Minibinder variants against ferredoxin

Target, ferredoxin: MPFFTGSIVIEKNLSCEHLLFIDIHQGELNIADNSNKVPENVSGSYYVDEECIGCELCVDTAPDNFKMAEDGTHAYVYKQPEGDSETELSDEALSSCPVDAIGDDG

Starting binder: DEKRKIERLFVVAAKILLEAMEISDPRMRRKYRAMLRNLERLVREFLERDRSRRMFMILLLFFKTVARVIERHDPELQEEVDELRRILNQ

Backbone model:
Amino acid sequence: MPFFTGSIVIEKNLSCEHLLFIDIHQGELNIADNSNKVPENVSGSYYVDEECIGCELCVDTAPDNFKMAEDGTHAYVYKQPEGDSETELSDEALSSCPVDAIGDDG
Amino acid sequence: DEKRKIERLFVVAAKILLEAMEISDPRMRRKYRAMLRNLERLVREFLERDRSRRMFMILLLFFKTVARVIERHDPELQEEVDELRRILNQ
């Protein structure tokens, strides 16, 4: 059966194994931009940039370090992680951000 | 079964994101592509390496995020969003 010729087929026979086998962005690196930080971040390695969509996942993941802006439009780092536990959770927040808006090169 | 639930959610969410990329403007298409790439990576991590309750809950939150973003920016996909939410609630 010919495989999808540069397109992904959106049909009922699409399977989890098939989707995981497709490399959607081979070689593309998507990282946060430390020149485009949201203004509320405290100084330090971790920051949220302007690509943030306000989904709150990072606040749920690392509540000791991330919080939502007062207007609810984005998150920001209100405290740099202290100790192994906070660092681990902050790294998890970075790695699970849907739009790669969290960086650690700030 | 958490594995089966994640597999079903991923198939539906990936389909939605692929459809959204076809119909959306270039700015939203870029965001949908990033969401799909990150979702694929996290689902693979869950299925192959880390079946923890924490990873499962992070994935559920990610799928809820997909539903919210699509609903806001591409409301013509509402029927697909409803399917995703039905699976989330099972």

All structures and effects on binding described here were computed predictions, not measurements.

The first design made two replacements in helix 3 of the starting binder, L61M and T65A. Leu61 had rested against target Leu57, and Thr65 against target Cys55. The pair was predicted to be neutral, so the start remained the current lead. Met61 kept the leucine's contact, while Ala65 only grazed target Ile53, Gly54 and Cys55. New contacts elsewhere may have made up for the smaller side chain.

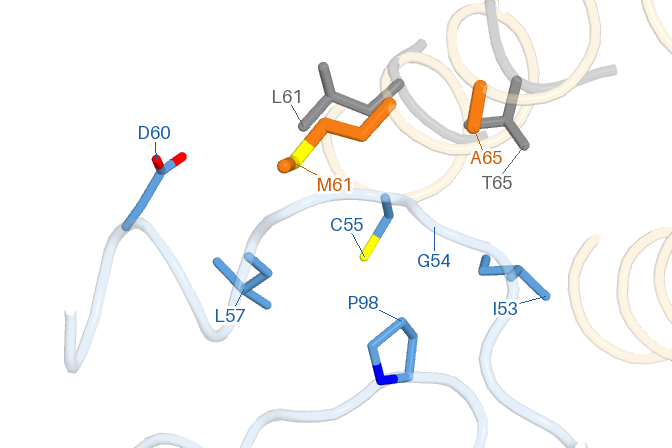
L61M and T65A near target Cys55 and Leu57, with old side chains gray, new ones orange and target residues blue. These views use one predicted model apiece and draw its polar contacts as dashes; the description keeps to bonds found in a majority of the models.

F10Y and R41L came next. Phe10 in helix 1 had lain against target Cys16, Leu19 and Leu20, and Arg41 in helix 2 had hydrogen bonded to the backbone of target Ser95. Predicted affinity was about unchanged. The binder shifted, however, and neither new residue held a steady contact. The contacts did not explain why these losses cost so little.

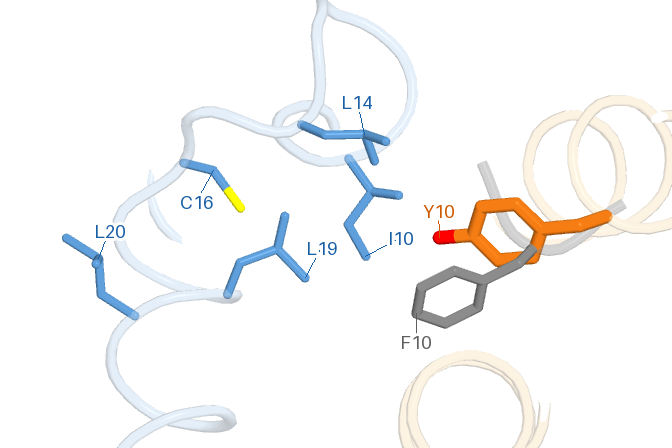
F10Y beside target Cys16, Leu19 and Leu20.

Another design combined E19K with R41Y. Glu19 in helix 1 had only brushed target Ile10, while Arg41 had bonded to the backbone of target Ser95. The modelled interface deteriorated. The binder could not be placed reliably, which left no contacts to interpret and no way to separate the two replacements.

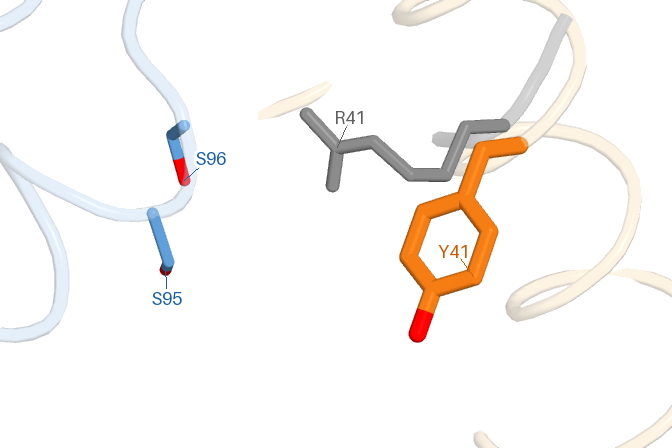
R41Y with target Ser95 and Ser96.

R30Y and L47D changed two helix 2 residues at the margin of the interface, Arg30 near target Glu51 and Leu47 near target Cys16 and Leu20. Predicted affinity fell, and no dependable binding position emerged. Removing a positive charge near a glutamate, or putting a carboxylate near nonpolar side chains, could each have contributed.

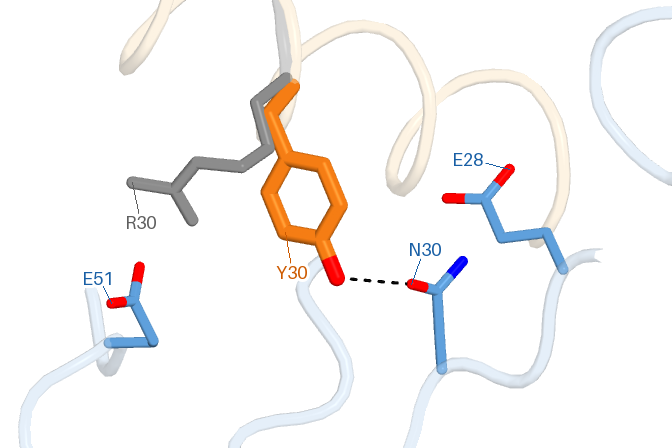
R30Y near target Glu28, Asn30 and Glu51.

Also in helix 2, M35L was paired with R37H. Met35 had touched target Pro98, and Arg37 had lain against target His25 while forming salt bridges with target Glu28 and Asp100. The combination was computed to be unfavorable. Its placement on the target was too uncertain to show which replacement was responsible.

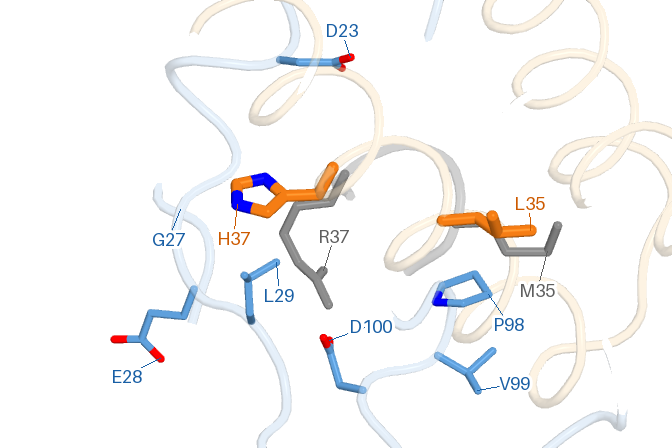
M35L and R37H with target Glu28, Pro98 and Asp100.

The next design carried V11I and K31Q. Val11 in helix 1 had contacted target Ser15, Cys16 and Leu19, and Lys31 in helix 2 had held target Glu51 through a salt bridge and a hydrogen bond to its backbone. Predicted affinity stayed about level. In a shifted arrangement, Ile11 had no steady partner, while Gln31 hydrogen bonded to target Glu51 and touched target Val99. The neutral amide may have covered part of the lysine's role.

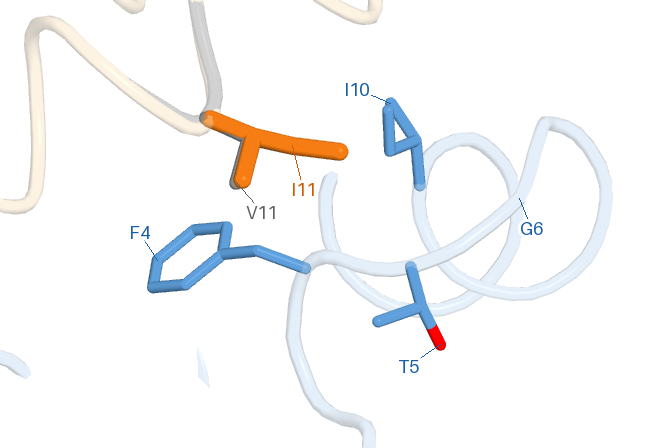
V11I near target Phe4, Thr5 and Ile10, with the old binder laid onto the new pose.

R44I alone replaced a helix 2 arginine that had hydrogen bonded to the backbone of target Leu20. It was predicted to be deleterious. No reliable complex was obtained, but an isoleucine side chain cannot donate a hydrogen bond, so loss of that link was a plausible cause.

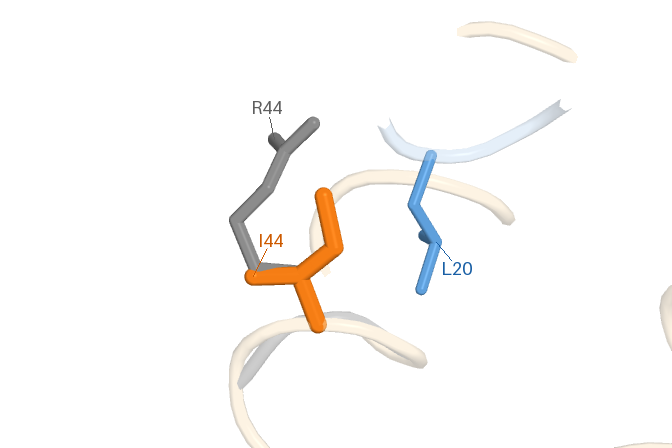
R44I beside target Leu20, with the variant laid onto the earlier design's pose.

R37Y exchanged the arginine that had reached target His25, Glu28 and Asp100 for an aromatic residue. The modelled interface scored much as before. The binder moved, and Tyr37 found no lasting contact. The arginine's salt bridges thus appeared dispensable, although the movement complicated the comparison.

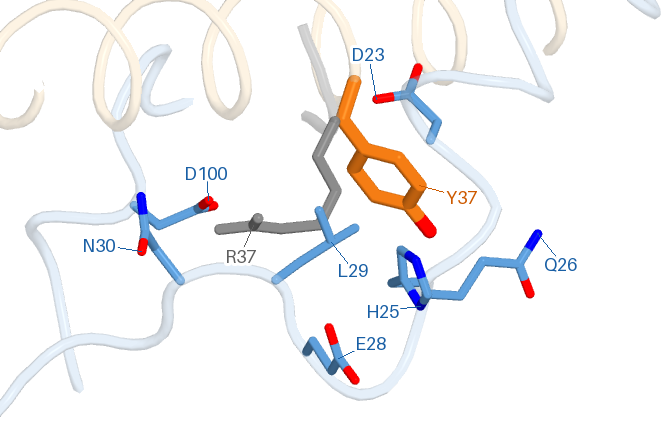
R37Y among target His25, Glu28 and Asp100.

E40K in helix 2 was combined with H73Y in helix 3. Glu40 had leaned on target Leu20, whereas His73 had no steady partner. Predicted affinity rose, and this design became the current lead. Lys40 kept the contact and added hydrogen bonds to the backbone of target Leu20 and Ile22, while Tyr73 bonded to the backbone of target Ile53. Lysine can donate to backbone carbonyls where glutamate cannot, and its charge probably suited this acidic target, but neither replacement was tested alone.

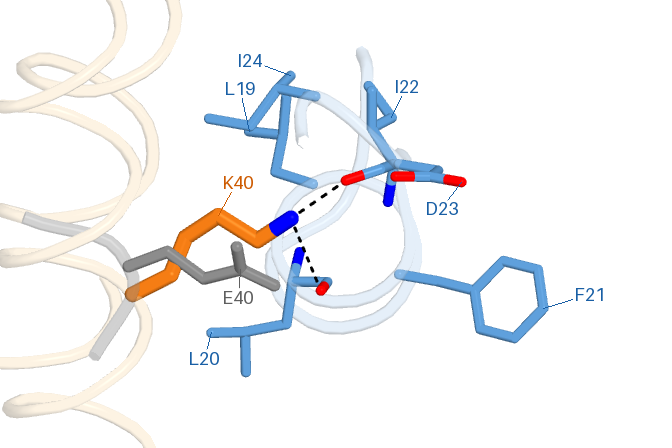
E40K beside target Leu20, Phe21 and Ile22.

On that background, R27Y and A34K were made in helix 2. Arg27 had made no consistent contact, and Ala34 had just reached target Asn30, Pro98 and Val99. The modelled interface improved greatly, and both replacements joined the current lead. Lys34 formed a salt bridge with target Glu51 and lay along target Glu28 and Val99, while binder Arg33 and Arg37 gained salt bridges to target Glu28. Tyr27 had no steady contact, so a long, positive side chain reaching an acidic patch from position 34 was the likelier explanation, though it was not isolated.

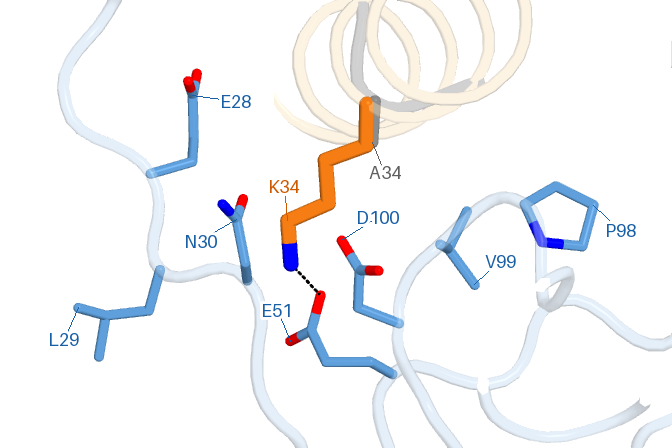
A34K among target Glu28, Glu51 and Val99.

V11L and R30F followed. In the current lead, Val11 touched target Cys16 and Leu19, and Arg30 now lay against target Glu28 and formed a salt bridge with target Glu51. Predicted affinity fell sharply. Leu11 contacted target Ser15 and Leu19, and Phe30 stayed against target Glu28 without the salt bridge. The lost charge pair was a likely cause, although the bulkier leucine could have contributed.

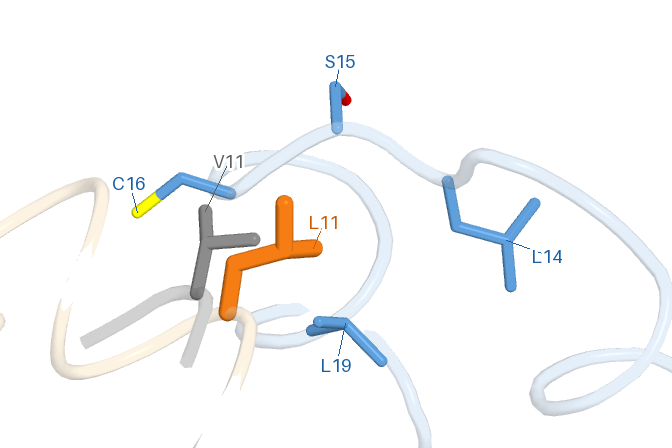
V11L next to target Ser15, Cys16 and Leu19.

V11K was then paired with L61Q, altering the valine beside target Cys16 and Leu19 and the leucine on target Leu57. These replacements were computed to be about neutral and were not kept. Lys11 preserved the valine's contacts, presumably through the nonpolar part of its chain, while Gln61 only skimmed target Leu57 and Asp60. Neither position seemed to need a strictly hydrophobic residue.

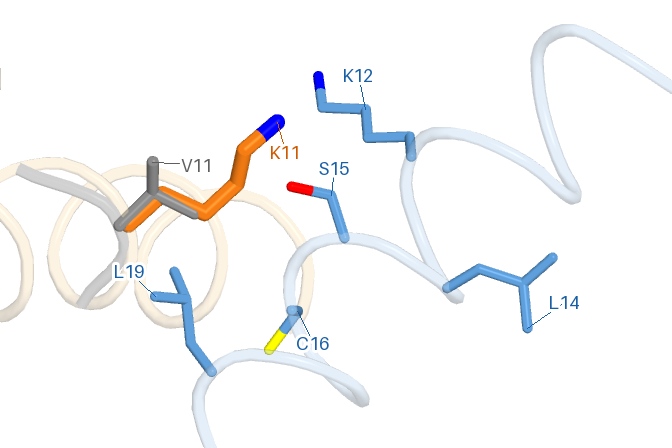
V11K next to target Cys16 and Leu19.

V43S put a small polar residue in place of a helix 2 valine that had rested on target Leu20. Predicted affinity hardly moved, and the current lead stood. Ser43 made only slight contact with that leucine, suggesting that the valine's packing had added little.

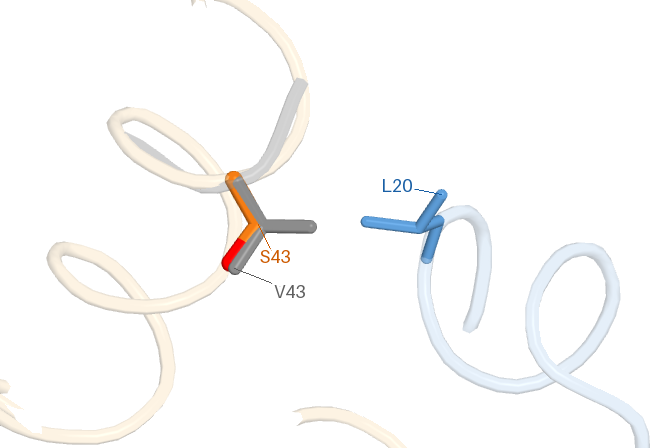
V43S beside target Leu20.

R30N and R72T replaced two arginines. Arg30 had engaged target Glu28 and Glu51, while Arg72 in helix 3 had lightly touched target Ile53, Gly54, Gly72 and Thr73. The design was predicted to be strongly deleterious. Neither shorter side chain kept a steady contact, and binder Arg33 lost its salt bridge to target Glu28. This again pointed to the charge at position 30, without excluding a role for position 72.

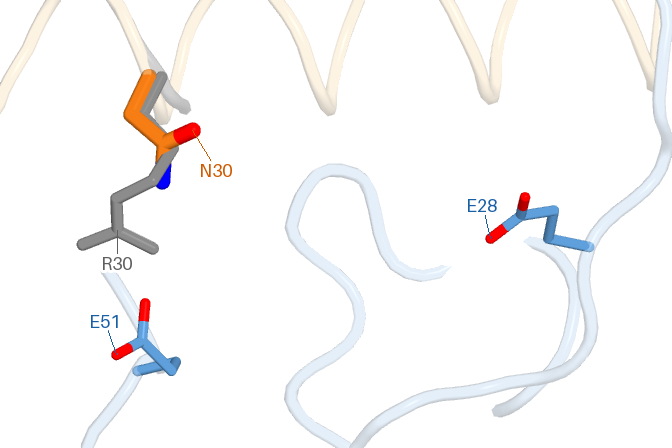
R30N with target Glu28 and Glu51.

Two helix 2 leucines were changed in L36W and L47S. Leu36 had sat against target Ile24, and Leu47 had been at the edge of target Cys16 and Leu20. Predicted affinity decreased. Trp36 merely grazed target Leu19, Ser47 had no stable partner, and binder Arg33 lost its contacts with target Ile24 and Gln26. The indole may have been too large for the leucine's place, though both designs with a polar residue at position 47 had now fared worse.

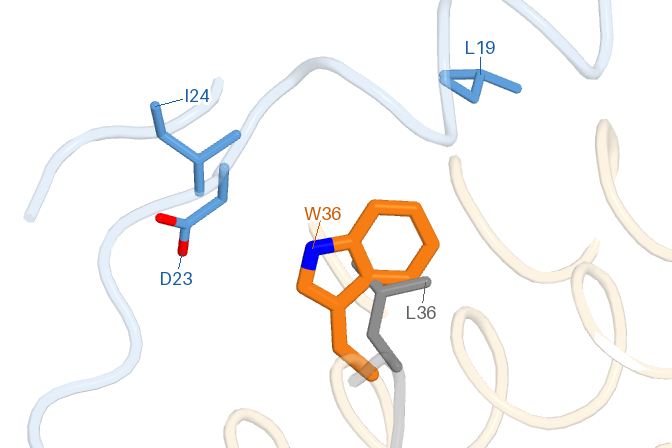
L36W near target Leu19, Asp23 and Ile24.

E22Q and F62L were tried together. Glu22 in helix 1 had touched target Phe4, and Phe62 in helix 3 had packed against target Leu57 and Pro98. The modelled interface deteriorated markedly. The binder shifted, leaving Gln22 without a steady contact and Leu62 against target Cys55, and the salt bridge from binder Arg30 to target Glu51 was lost. The aromatic ring may have helped to seat the binder, but its effect could not be separated from that of E22Q.

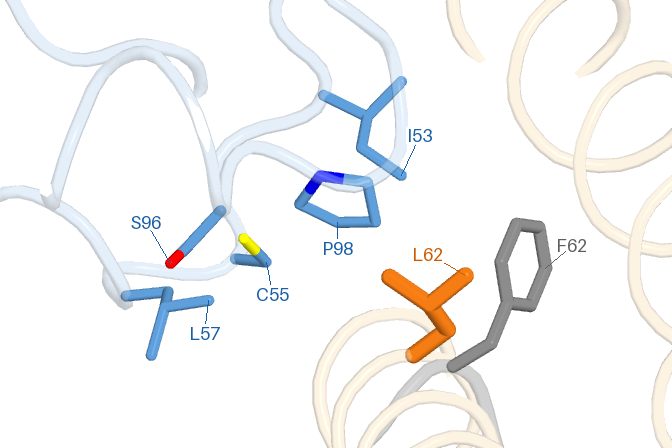
F62L among target Cys55, Leu57 and Pro98.

A further design joined R33D with R72P. Arg33 in helix 2 had lain across target Ile24, Gln26 and Glu28, forming a salt bridge with the last, and Arg72 had been loosely against target Ile53, Gly54, Gly72 and Thr73. The pair was computed to be highly unfavorable. Asp33 touched only target His25, Pro72 made no steady contact, and binder Arg37 lost its salt bridges. Repulsion between aspartate and the acidic surface was one likely cause, and distortion of helix 3 by proline was another.

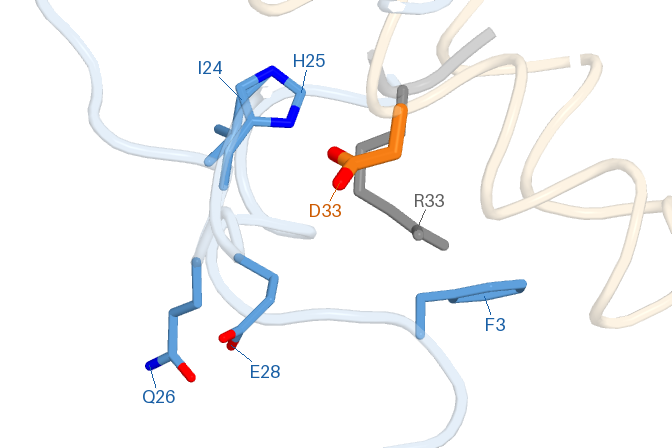
R33D near target Ile24, His25, Gln26 and Glu28.

R37I replaced an arginine that by now formed salt bridges with target Glu28 and Asp100 and hydrogen bonds with target Asn30 and the Glu28 backbone. The replacement was predicted to be neutral and was not carried forward. Ile37 settled against target Ile24 and His25, and binder Arg33 gained a hydrogen bond to the backbone of target Ile24. These contacts may have offset the lost polar network.

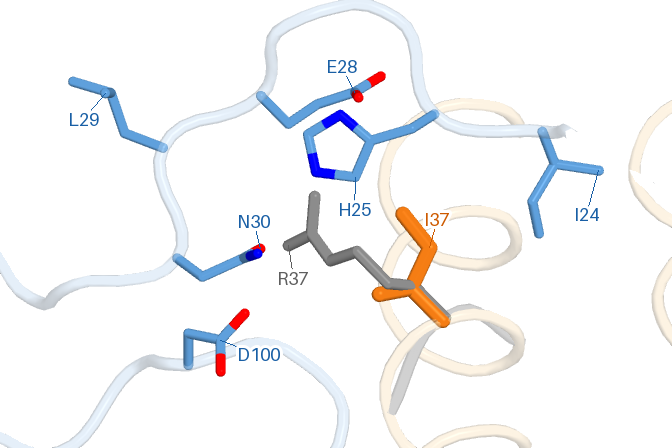
R37I among target Ile24, His25, Glu28 and Asp100.

I58Q changed a helix 3 isoleucine that had rested against target Glu92. Predicted affinity increased, making this design the current lead. Gln58 kept that contact, packed against target Ser96 and hydrogen bonded to target Thr61 and Ser96. An amide probably suited this hydroxyl-bearing patch better than a hydrocarbon side chain did.

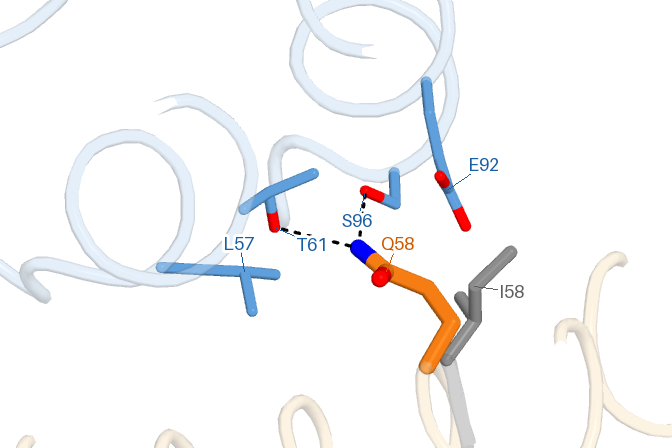
I58Q with target Thr61, Glu92 and Ser96.

That design was the best overall. It carried R27Y, A34K, E40K, I58Q and H73Y, its interface was modelled with confidence, and its predicted binding ranked far above that of the start.

Final binder: DEKRKIERLFVVAAKILLEAMEISDPYMRRKYRKMLRNLKRLVREFLERDRSRRMFMQLLLFFKTVARVIERYDPELQEEVDELRRILNQ

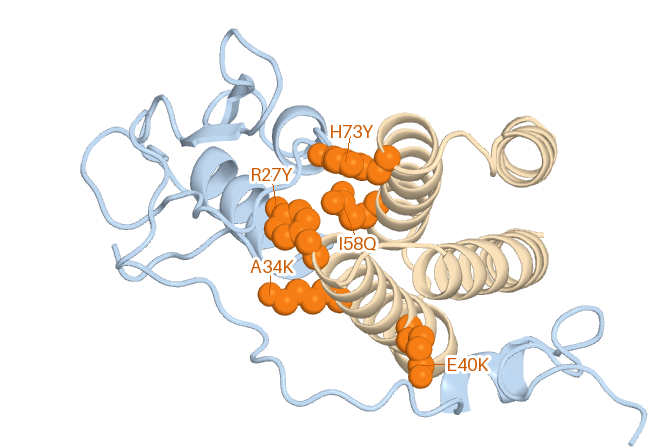
The final complex, with the target pale blue, the binder pale orange and side chains that differ from the start as orange spheres.

Taken together, the predictions favored long, positively charged side chains along binder helix 2. Arg30, Arg33 and Lys34 faced the acidic patch at target Glu28 and Glu51, and Lys40 donated hydrogen bonds to the target backbone at Leu20 and Ile22. Binder Met35 and Asn38 held the target loop around Pro98. On helix 3, the predictions favored glutamine at position 58 for target Thr61 and Ser96, phenylalanine at 62 over target Leu57 and Pro98, and tyrosine at 73 for the backbone of target Ile53. Nonpolar contact also came from binder Phe10, Val11 and Ala14 around target Leu19, and from binder Leu36 on target Ile24. Among the retained replacements, only I58Q was tested alone.

The predictions disfavored isoleucine in place of binder Arg44. They also went against paired changes that included an uncharged residue at binder position 30, aspartate at 33, tryptophan at 36, a polar residue at 47, leucine at 62, or threonine or proline at 72. Binder positions 10, 11, 31, 37, 41, 43, 61 and 65 each accepted at least one replacement with little change in predicted affinity, sometimes with a shift in pose, so even a residue with extensive modelled contacts was not always required.